# Shaping a nanobody against a Bacteroidota DUF5655 protein

An aspartate juts from a helix of the target, a DUF5655 domain-containing protein from Bacteroidota, with hydrophobic side chains on either side of it. The binder is a nanobody that meets this surface with its three loops, CDR1, CDR2 and CDR3.

Target: MWTCPICAREFTATNQLHSCRERNLGDFLAGKSAHTVDLFDHLITEFLQLAPVKAYPTKSMIALGLKTNFAYVTQLGKNFIDVVFPFDEIYDDNLCFAKIKTVPGTNQHNHHFRMYLKEDINDEVRGFMRKSLEAES

Starting nanobody: EVQLQASGGGLVQAGGSLRLSCAASRSLSDFFRTGWYRQAPGKQRELVASIRFSGRTKYPDSVKGRFAISRDNAENTVYLQMNSLKPEDTAVYYCNTFTFRALDFWGQGTQVTVSS

Predicted structure:
């Protein structure tokens, strides 16, 4: 078993050739305000209280994963971050999600959370964070 | 795989200073948190300083104000400046990183001995 030191994917052969695109979180965080970086730090800190979550870049966003990807940081804004939770149920009785969009032809319902302040991760949001991780069990 | 090389330990008189270095084999931008831990004989390993990718630092009360963690992203190195050293600071010091991939890596220890 070999883990690529760049993308952390596992392979059976050492130094196996693959389409490894070196994208580091430094590139996503470069040029972002200290406030935005601190929001991302806080989000990861809160998740790490619950499980050993991984954060890594994909094509255009930061994926959060355990066994599979369970959430995405889709935007690092001037004074906010956007986080998407793809659930298989619609949770529309809440105060924290700005919108919910169903991926056409699927049972994937993307719940959009915009975080402006560390305190925006409250007990309601933590409940949805735990729910996202229960799907990983 | 992350390799961490700790250095800078040695013998110093009480009241003196030392700077420890932890050189990483890859960019510090891959690390959520890098920290220094110490273990004295017969004691459990304890955190003495940590720095997160955001720059946020943390220190236990036993070293706060005397120790300072810092980093040089260009050299992929994290430092621990230890001032006003006491005999109680005598220990093997280890650097550790916790990556964004939720993996821990440890360096080999460097001995710090503070004589009275």
């Amino acid at each position: 078993m070999w883990t690529c030191p760049i993308c952390a994917r596992e392979f059976t052969a050492t130094n196996q050739l693959h389409s490894c695109r070196e994208r580091n979180l430094g590139d996503f965080l470069a040029g972002k305000s200290a406030h935005t970086v601190d929001l991302f730090d806080h989000l990861i800190t809160e998740f790490l209280q619950l499980a050993p979550v991984k954060a890594y870049p994909t094509k255009s966003m930061i994926a959060l994963g355990l066994k599979t990807n369970f959430a995405y940081v889709t935007q690092l804004g001037k004074n906010f971050i956007d986080v998407v939770f793809p659930f298989d149920e619609i949770y529309d009785d809440n105060l924290c999600f700005a919108k919910i969009k169903t991926v056409p032809g699927t049972n994937q319902h993307n719940h959009h959370f915009r975080m402006y302040l560390k305190e925006d991760i409250n007990d309601e949001v933590r409940g949805f964070m735990r729910k996202s991780l229960e799907a990983e069990s | 795989e992350v390799q961490l090389q700790a250095s800078g330990g040695g013998l110093v008189q009480a009241g003196g200073s030392l700077r420890l270095s932890c050189a990483a084999s890859r960019s510090l931008s891959d690390f959520f948190r890098t920290g220094w831990y110490r273990q004295a004989p017969g004691k459990q390993r304890e955190l003495v300083a940590s720095i997160r990718f955001s720059g946020r630092t943390k220190y236990p009360d036993s070293v706060k104000g005397r120790f300072a963690i810092s980093r040089d992203n260009a050299e992929n190195t994290v430092y621990l400046q230890m001032n006003s050293l006491k005999p109680e600071d005598t220990a093997v010091y280890y650097c550790n990183t916790f990556t964004f991939r939720a993996l821990d890596f440890w360096g080999q220890g460097t001995q710090v001995t503070v004589s009275s």

Nothing here is measured: the structures are computer models, and every effect on binding is a judgement computed from them. Residues are numbered sequentially along each chain, without an antibody numbering scheme, which makes that aspartate the target's D41. Each candidate is built from and compared with the reference, the best design so far.

## CDR3 and the neighbouring loop

Q: The binder's L103, in CDR3, has no steady contact with the target. What does L103→S do?

A: Predicted affinity falls steeply, and no reliable binding arrangement emerges. The contacts do not explain this, though the leucine may support the loop's shape. The starting design remains the reference.

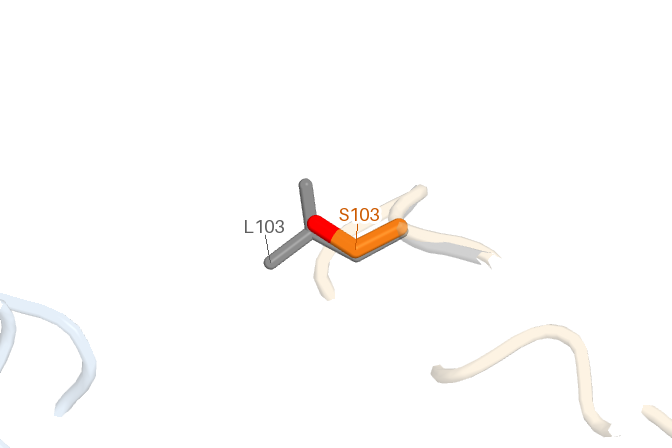
L103→S laid onto the earlier pose, with the old side chain gray and the new one orange; target residues, blue in close-ups, are too distant to appear. Only one of the repeated predictions is pictured each time, with dashes for its possible hydrogen bonds; the discussion ignores those that don't recur across predictions.

Q: The binder's F100 rests against the target's L25, F40 and A55, with a backbone hydrogen bond to A55, while A102 touches the target's P52. What about F100→W with A102→S?

A: Predicted affinity increases, and this candidate becomes the reference. W100 keeps the backbone bond and packs against L25, F40 and now L29. S102 stays on P52 and hydrogen-bonds to the backbone of the target's V53. Elsewhere, the binder's S29 gains a backbone bond to the target's G26, while its F53 loses contact with F40 and D41. The larger ring may fill the hydrophobic patch better and the hydroxyl may anchor the loop, but their shares cannot be separated.

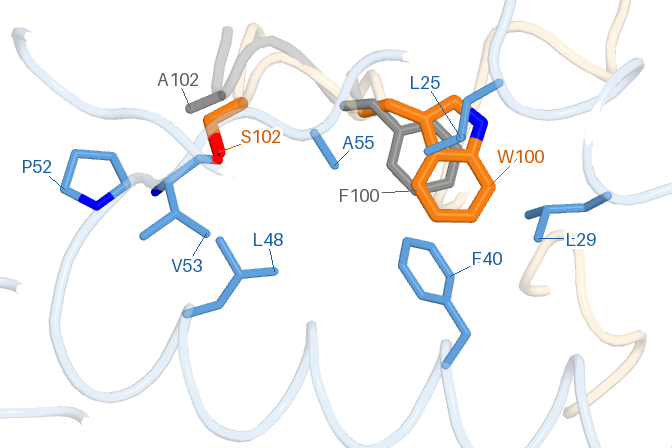
F100→W and A102→S beside the target's L25, L29, F40, P52, V53 and A55.

Q: The binder's F53 lies against the target's G26, L29 and V37, and R101 against its K54 and Y56. How do F53→I and R101→L fare together?

A: Predicted affinity is about level, so neither is kept. I53 touches V37 and D41, and L101 has the same partners as the arginine. The binder's S54 gains a backbone bond to D41, but S29 loses its bond to G26, so gains and losses may cancel.

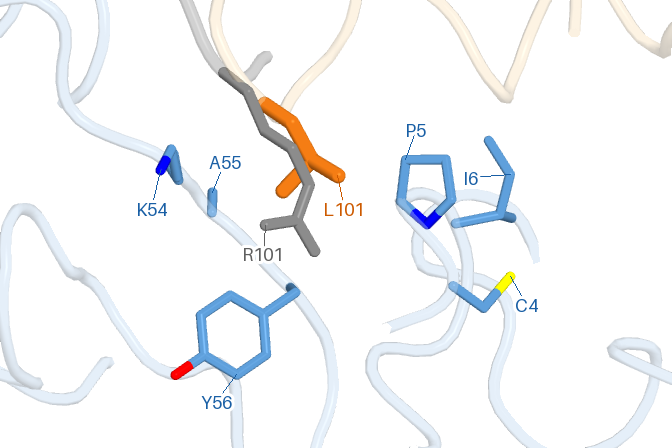
R101→L near the target's P5, K54, A55 and Y56.

## The D41 helix and the hydrophobic patch beside it

Q: The binder's S54 touches and hydrogen-bonds to the target's D41. What follows from S54→G?

A: Predicted binding is essentially unchanged, and the reference stands. Glycine only grazes the target's V37, which suggests that the serine's bond adds little here.

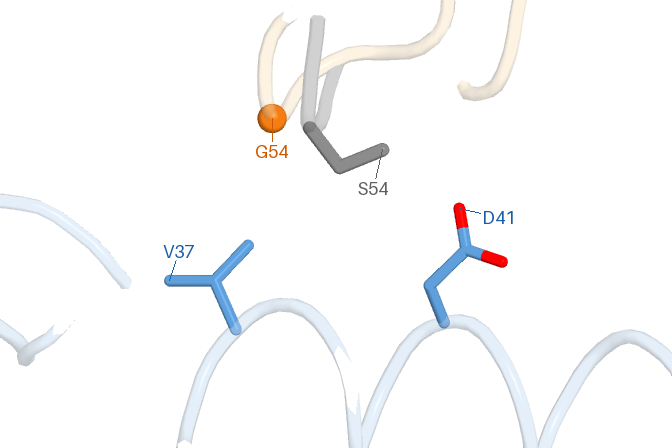
S54→G beside the target's V37 and D41.

Q: The binder's D30 hydrogen-bonds to the target's N24, and W100 covers its L25, L29 and F40. What do D30→I and W100→M bring?

A: They are predicted to impair binding severely, leave the complex uncertain, and are dropped. Isoleucine's side chain cannot hydrogen-bond, and methionine lacks a broad, rigid ring. Either loss could be responsible.

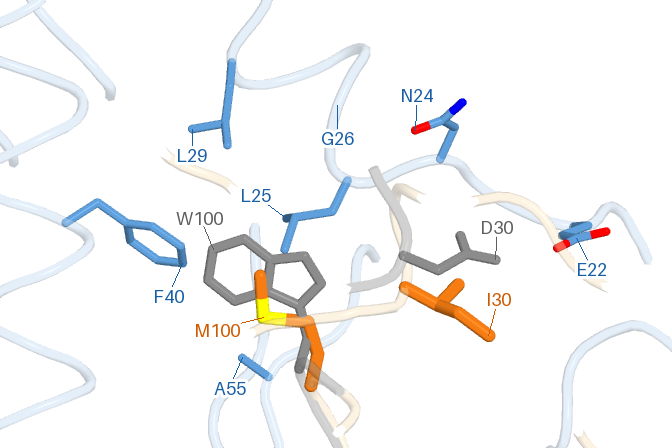
D30→I and W100→M near the target's N24, L25, L29 and F40.

Q: The binder's R52 packs against the target's D41, forms a salt bridge with it and hydrogen-bonds to T45. What is the effect of R52→Q?

A: Predicted affinity decreases, so arginine stays. The nanobody adopts a different pose, with Q52 hydrogen-bonded to the target's D38 and D41. Without the salt bridge, this design may hold its original position less well.

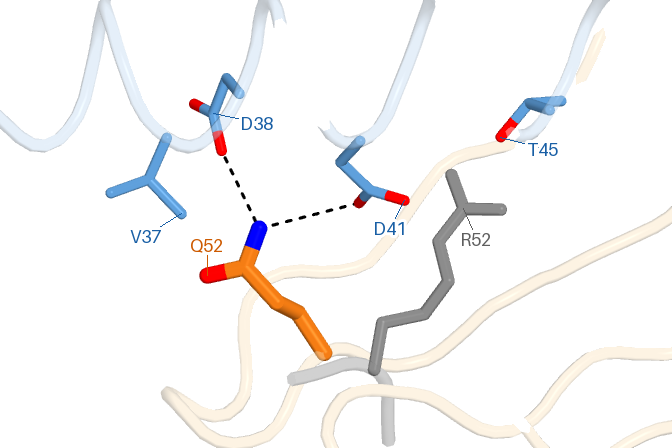
R52→Q among the target's V37, D38, D41 and T45.

Q: With the binder's R52 again bonded to the target's D41 and T45, what does R52→K do?

A: It is expected to hurt binding and is set aside. Lysine keeps the packing, the salt bridge and the hydrogen bond, so the contacts offer no explanation. Positive charge alone does not appear to reproduce what arginine provides.

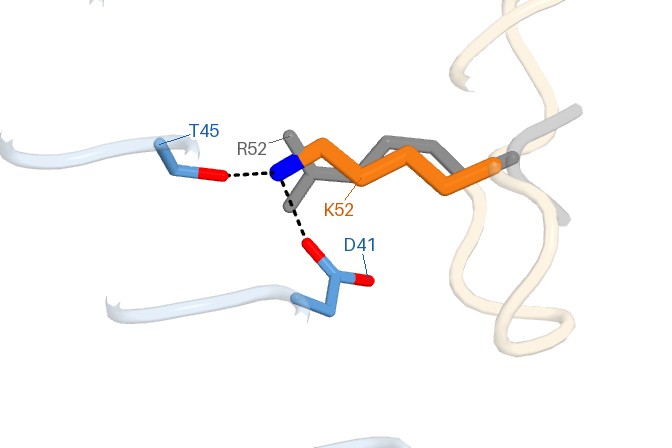
R52→K beside the target's D41 and T45.

Q: The binder's R52 engages the target's D41 and T45, and R101 lies on its K54 and Y56. What happens when R52→Q is paired with R101→L?

A: Predicted affinity rises, and both changes enter the reference. Q52 hydrogen-bonds to D41 and T45. L101 keeps K54 and Y56 and adds the target's P5 and A8, and the binder's L103 also reaches P5.

Since R52→Q alone is predicted to hurt, leucine makes the difference in this setting. It may secure CDR3 through nonpolar packing and by removing a positive charge next to K54. Yet R101→L brought no net gain alongside F53→I, so its value seems to depend on its company.

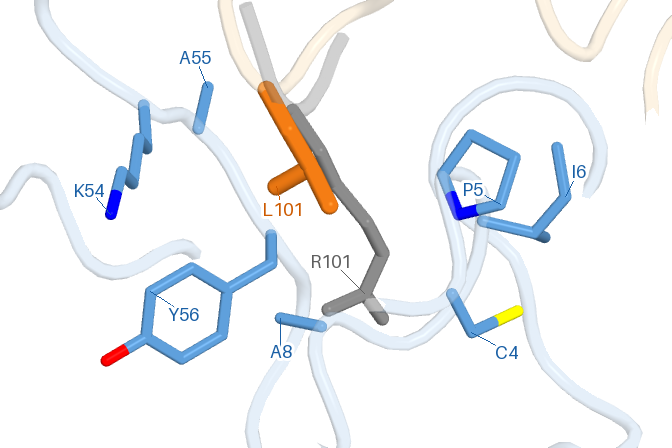
R101→L near the target's P5, A8, K54 and Y56, with the old binder laid onto the new pose.

Q: The binder's Q52 bonds to the target's D41 and T45, and W100 packs against its L25, L29 and F40. How do Q52→T and W100→F perform?

A: Predicted affinity drops sharply, with no trustworthy pose, and the reference holds. Threonine may be too short to span D41 and T45, and phenylalanine covers less surface than tryptophan. The starting design does dock with F100, so that ring is not unworkable in itself.

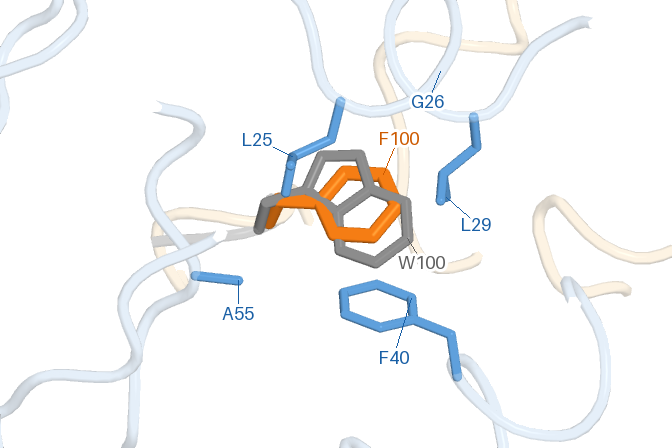
W100→F beside the target's L25, L29, F40 and A55.

## Contacts across the three loops

Q: In CDR1, the binder's D30 touches the target's I6 and bonds to N24, while F32 lies along its D41, I44 and L48. What comes of D30→V with F32→N?

A: The pair is expected to hurt greatly and is not kept. The nanobody finds no convincing position. A polar contact becomes nonpolar and a largely hydrophobic one becomes polar, and either mismatch could explain the result.

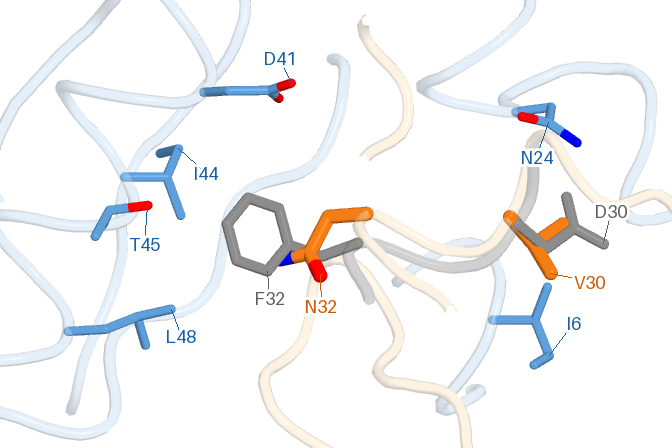
D30→V and F32→N near the target's I6, N24, D41, I44 and L48.

Q: The binder's S102 touches the target's P52 and bonds to its V53 backbone, and L103 touches its P5. What about S102→K with L103→P?

A: Predicted affinity decreases greatly, the placement becomes unreliable, and both are discarded. Lysine may be too long for serine's niche, and proline may distort the loop. This is also another poor result after removing L103.

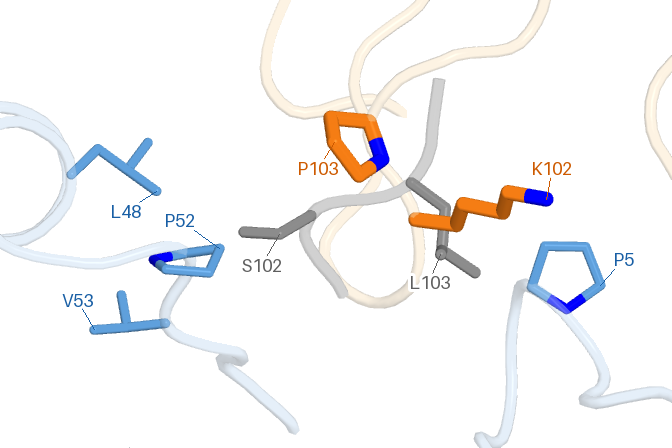
S102→K and L103→P laid onto the earlier pose, by the target's P5, L48, P52 and V53.

Q: The binder's F32 packs on the target's D41, I44 and L48. Its R56 forms salt bridges with D38 and D41, close to the target's positively charged K118. What do F32→N and R56→H do?

A: They are predicted to impair binding heavily, and the reference is retained. No dependable complex forms in the model. Lost hydrophobic cover, lost charge pairing or both could be the cause.

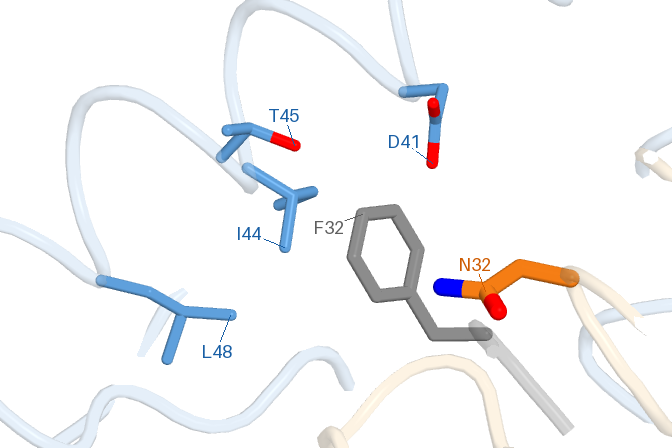
F32→N beside the target's D41, I44, T45 and L48.

Q: The binder's F53 touches the target's G26, L29 and V37. What does F53→I do in the design carrying Q52 and L101?

A: It is predicted to improve binding and joins the reference. I53 packs against V37 and D41. The binder's W100 gains packing on the target's A55, S54 on D38, and framework residue V2 on I6. The smaller side chain may let the nanobody settle closer. Because F53→I with R101→L was neutral while position 52 was arginine, the benefit probably depends on the neighbouring glutamine.

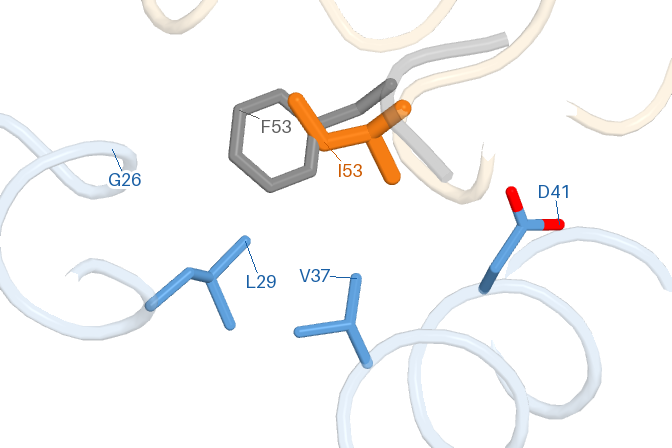
F53→I among the target's G26, L29, V37 and D41.

Q: The binder's R56 pairs with the target's D38 and D41, and L101 sits against its P5, A8, K54 and Y56. How do R56→Q and L101→K fare?

A: Predicted affinity falls a long way, no pose is well supported, and neither carries forward. Glutamine cannot form salt bridges, and lysine brings charge to a largely nonpolar contact. The earlier designs dock with R101, however, so positive charge there may not be the whole story.

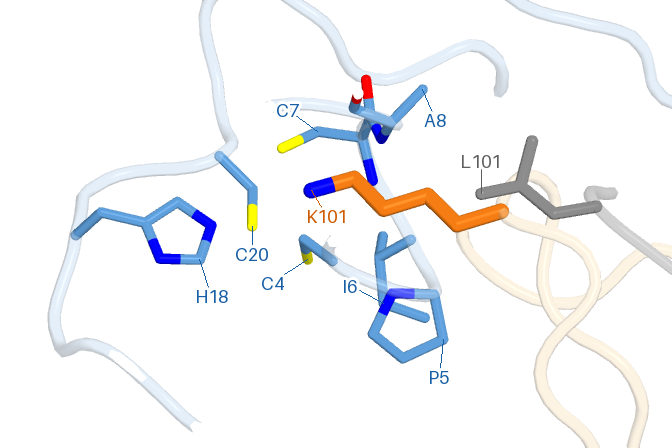
L101→K laid onto the earlier pose, near the target's C4, P5, I6 and A8.

Q: The binder's I53 packs on the target's V37 and D41, while S102 touches its P52 and bonds to the V53 backbone. What follows from I53→N with S102→V?

A: These changes are expected to hurt badly, leave the docking unresolved, and are dropped. Asparagine is probably a poor partner for V37, while valine has no hydroxyl and may crowd the loop. Neither can be singled out.

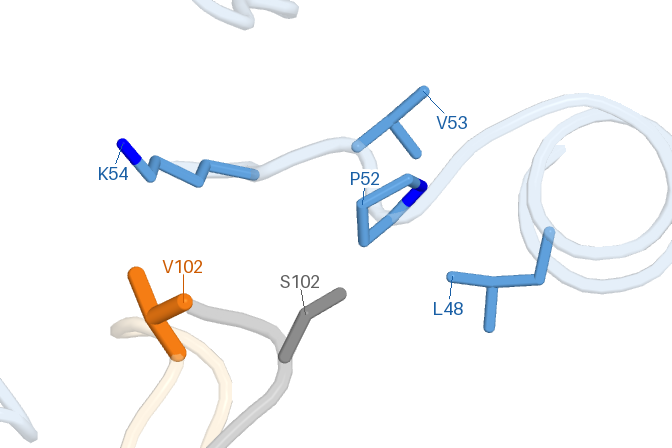
S102→V laid onto the earlier pose, beside the target's L48, P52, V53 and K54.

Q: The binder's S29 just brushes the target's N24 and G26. What does S29→G do?

A: Predicted affinity hardly moves, so serine remains. G29 forms a backbone hydrogen bond with G26, but this bond has come and gone in earlier candidates without tracking the outcome, and probably counts for little.

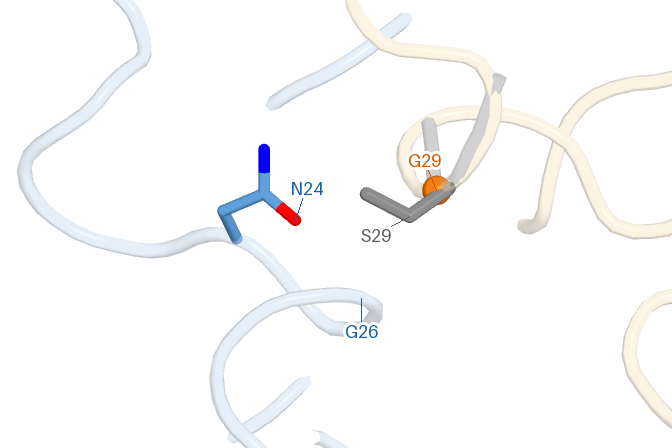
S29→G next to the target's N24 and G26.

Q: The binder's R56 bridges to the target's D38 and D41, with K118 nearby. What is the effect of R56→H alone?

A: Predicted affinity decreases sharply, with no credible bound arrangement, and the reference is unchanged. Histidine is shorter and mostly uncharged at neutral pH, so it probably cannot hold the aspartates. That loss appears to outweigh any relief from repulsion by K118, and could by itself account for the result of F32→N with R56→H.

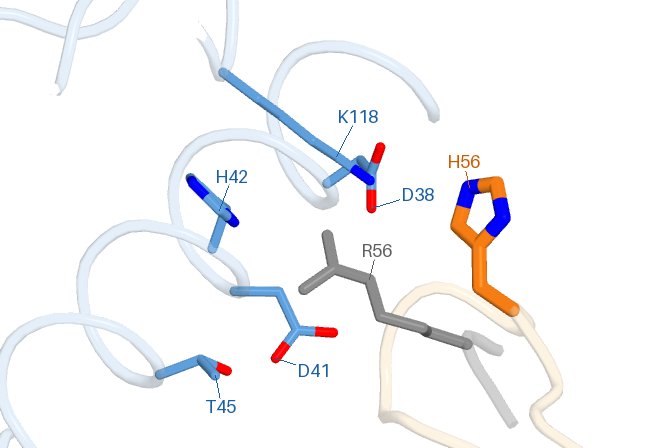
R56→H near the target's D38, D41, H42, T45 and K118.

## The whole interface

The best design carries R52→Q, F53→I, F100→W, R101→L and A102→S. Its modelled interface is confident, and its predicted affinity is far above that of the start.

Final nanobody: EVQLQASGGGLVQAGGSLRLSCAASRSLSDFFRTGWYRQAPGKQRELVASIQISGRTKYPDSVKGRFAISRDNAENTVYLQMNSLKPEDTAVYYCNTFTWLSLDFWGQGTQVTVSS

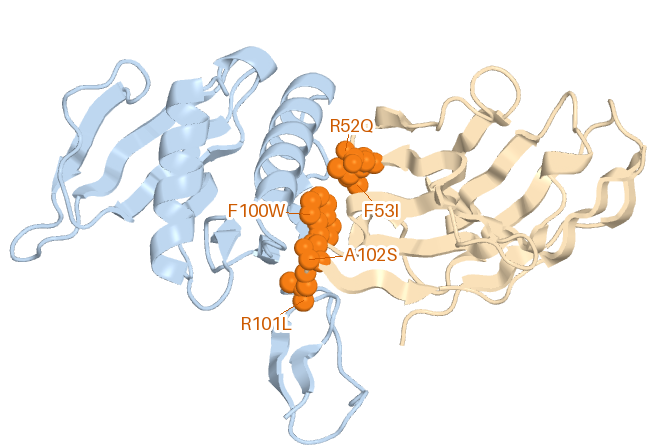
The final complex, with the target pale blue, the binder pale orange and the changed side chains as orange spheres.

Around the target's D38 and D41, the predictions favor arginine at binder position 56. Glutamine at 52, bonding to D41 and T45, is favored when leucine occupies 101, and in that setting so is a compact isoleucine at 53 against V37.

In CDR3 they favor tryptophan at 100 over the target's L25, L29 and F40, and leucine at 101 against P5, A8 and Y56. A small hydroxyl-bearing residue suits 102 by the V53 backbone, though it gains only in a pair with W100. The binder's F32 on I44 and L48 and its D30 at N24 look worth keeping, also on evidence from paired changes alone. Positions 29 and 54 each tolerate glycine.

The predictions argue against shortening or neutralising R56, putting polar residues on the hydrophobic contacts, and replacing L103, even when it seems to touch nothing.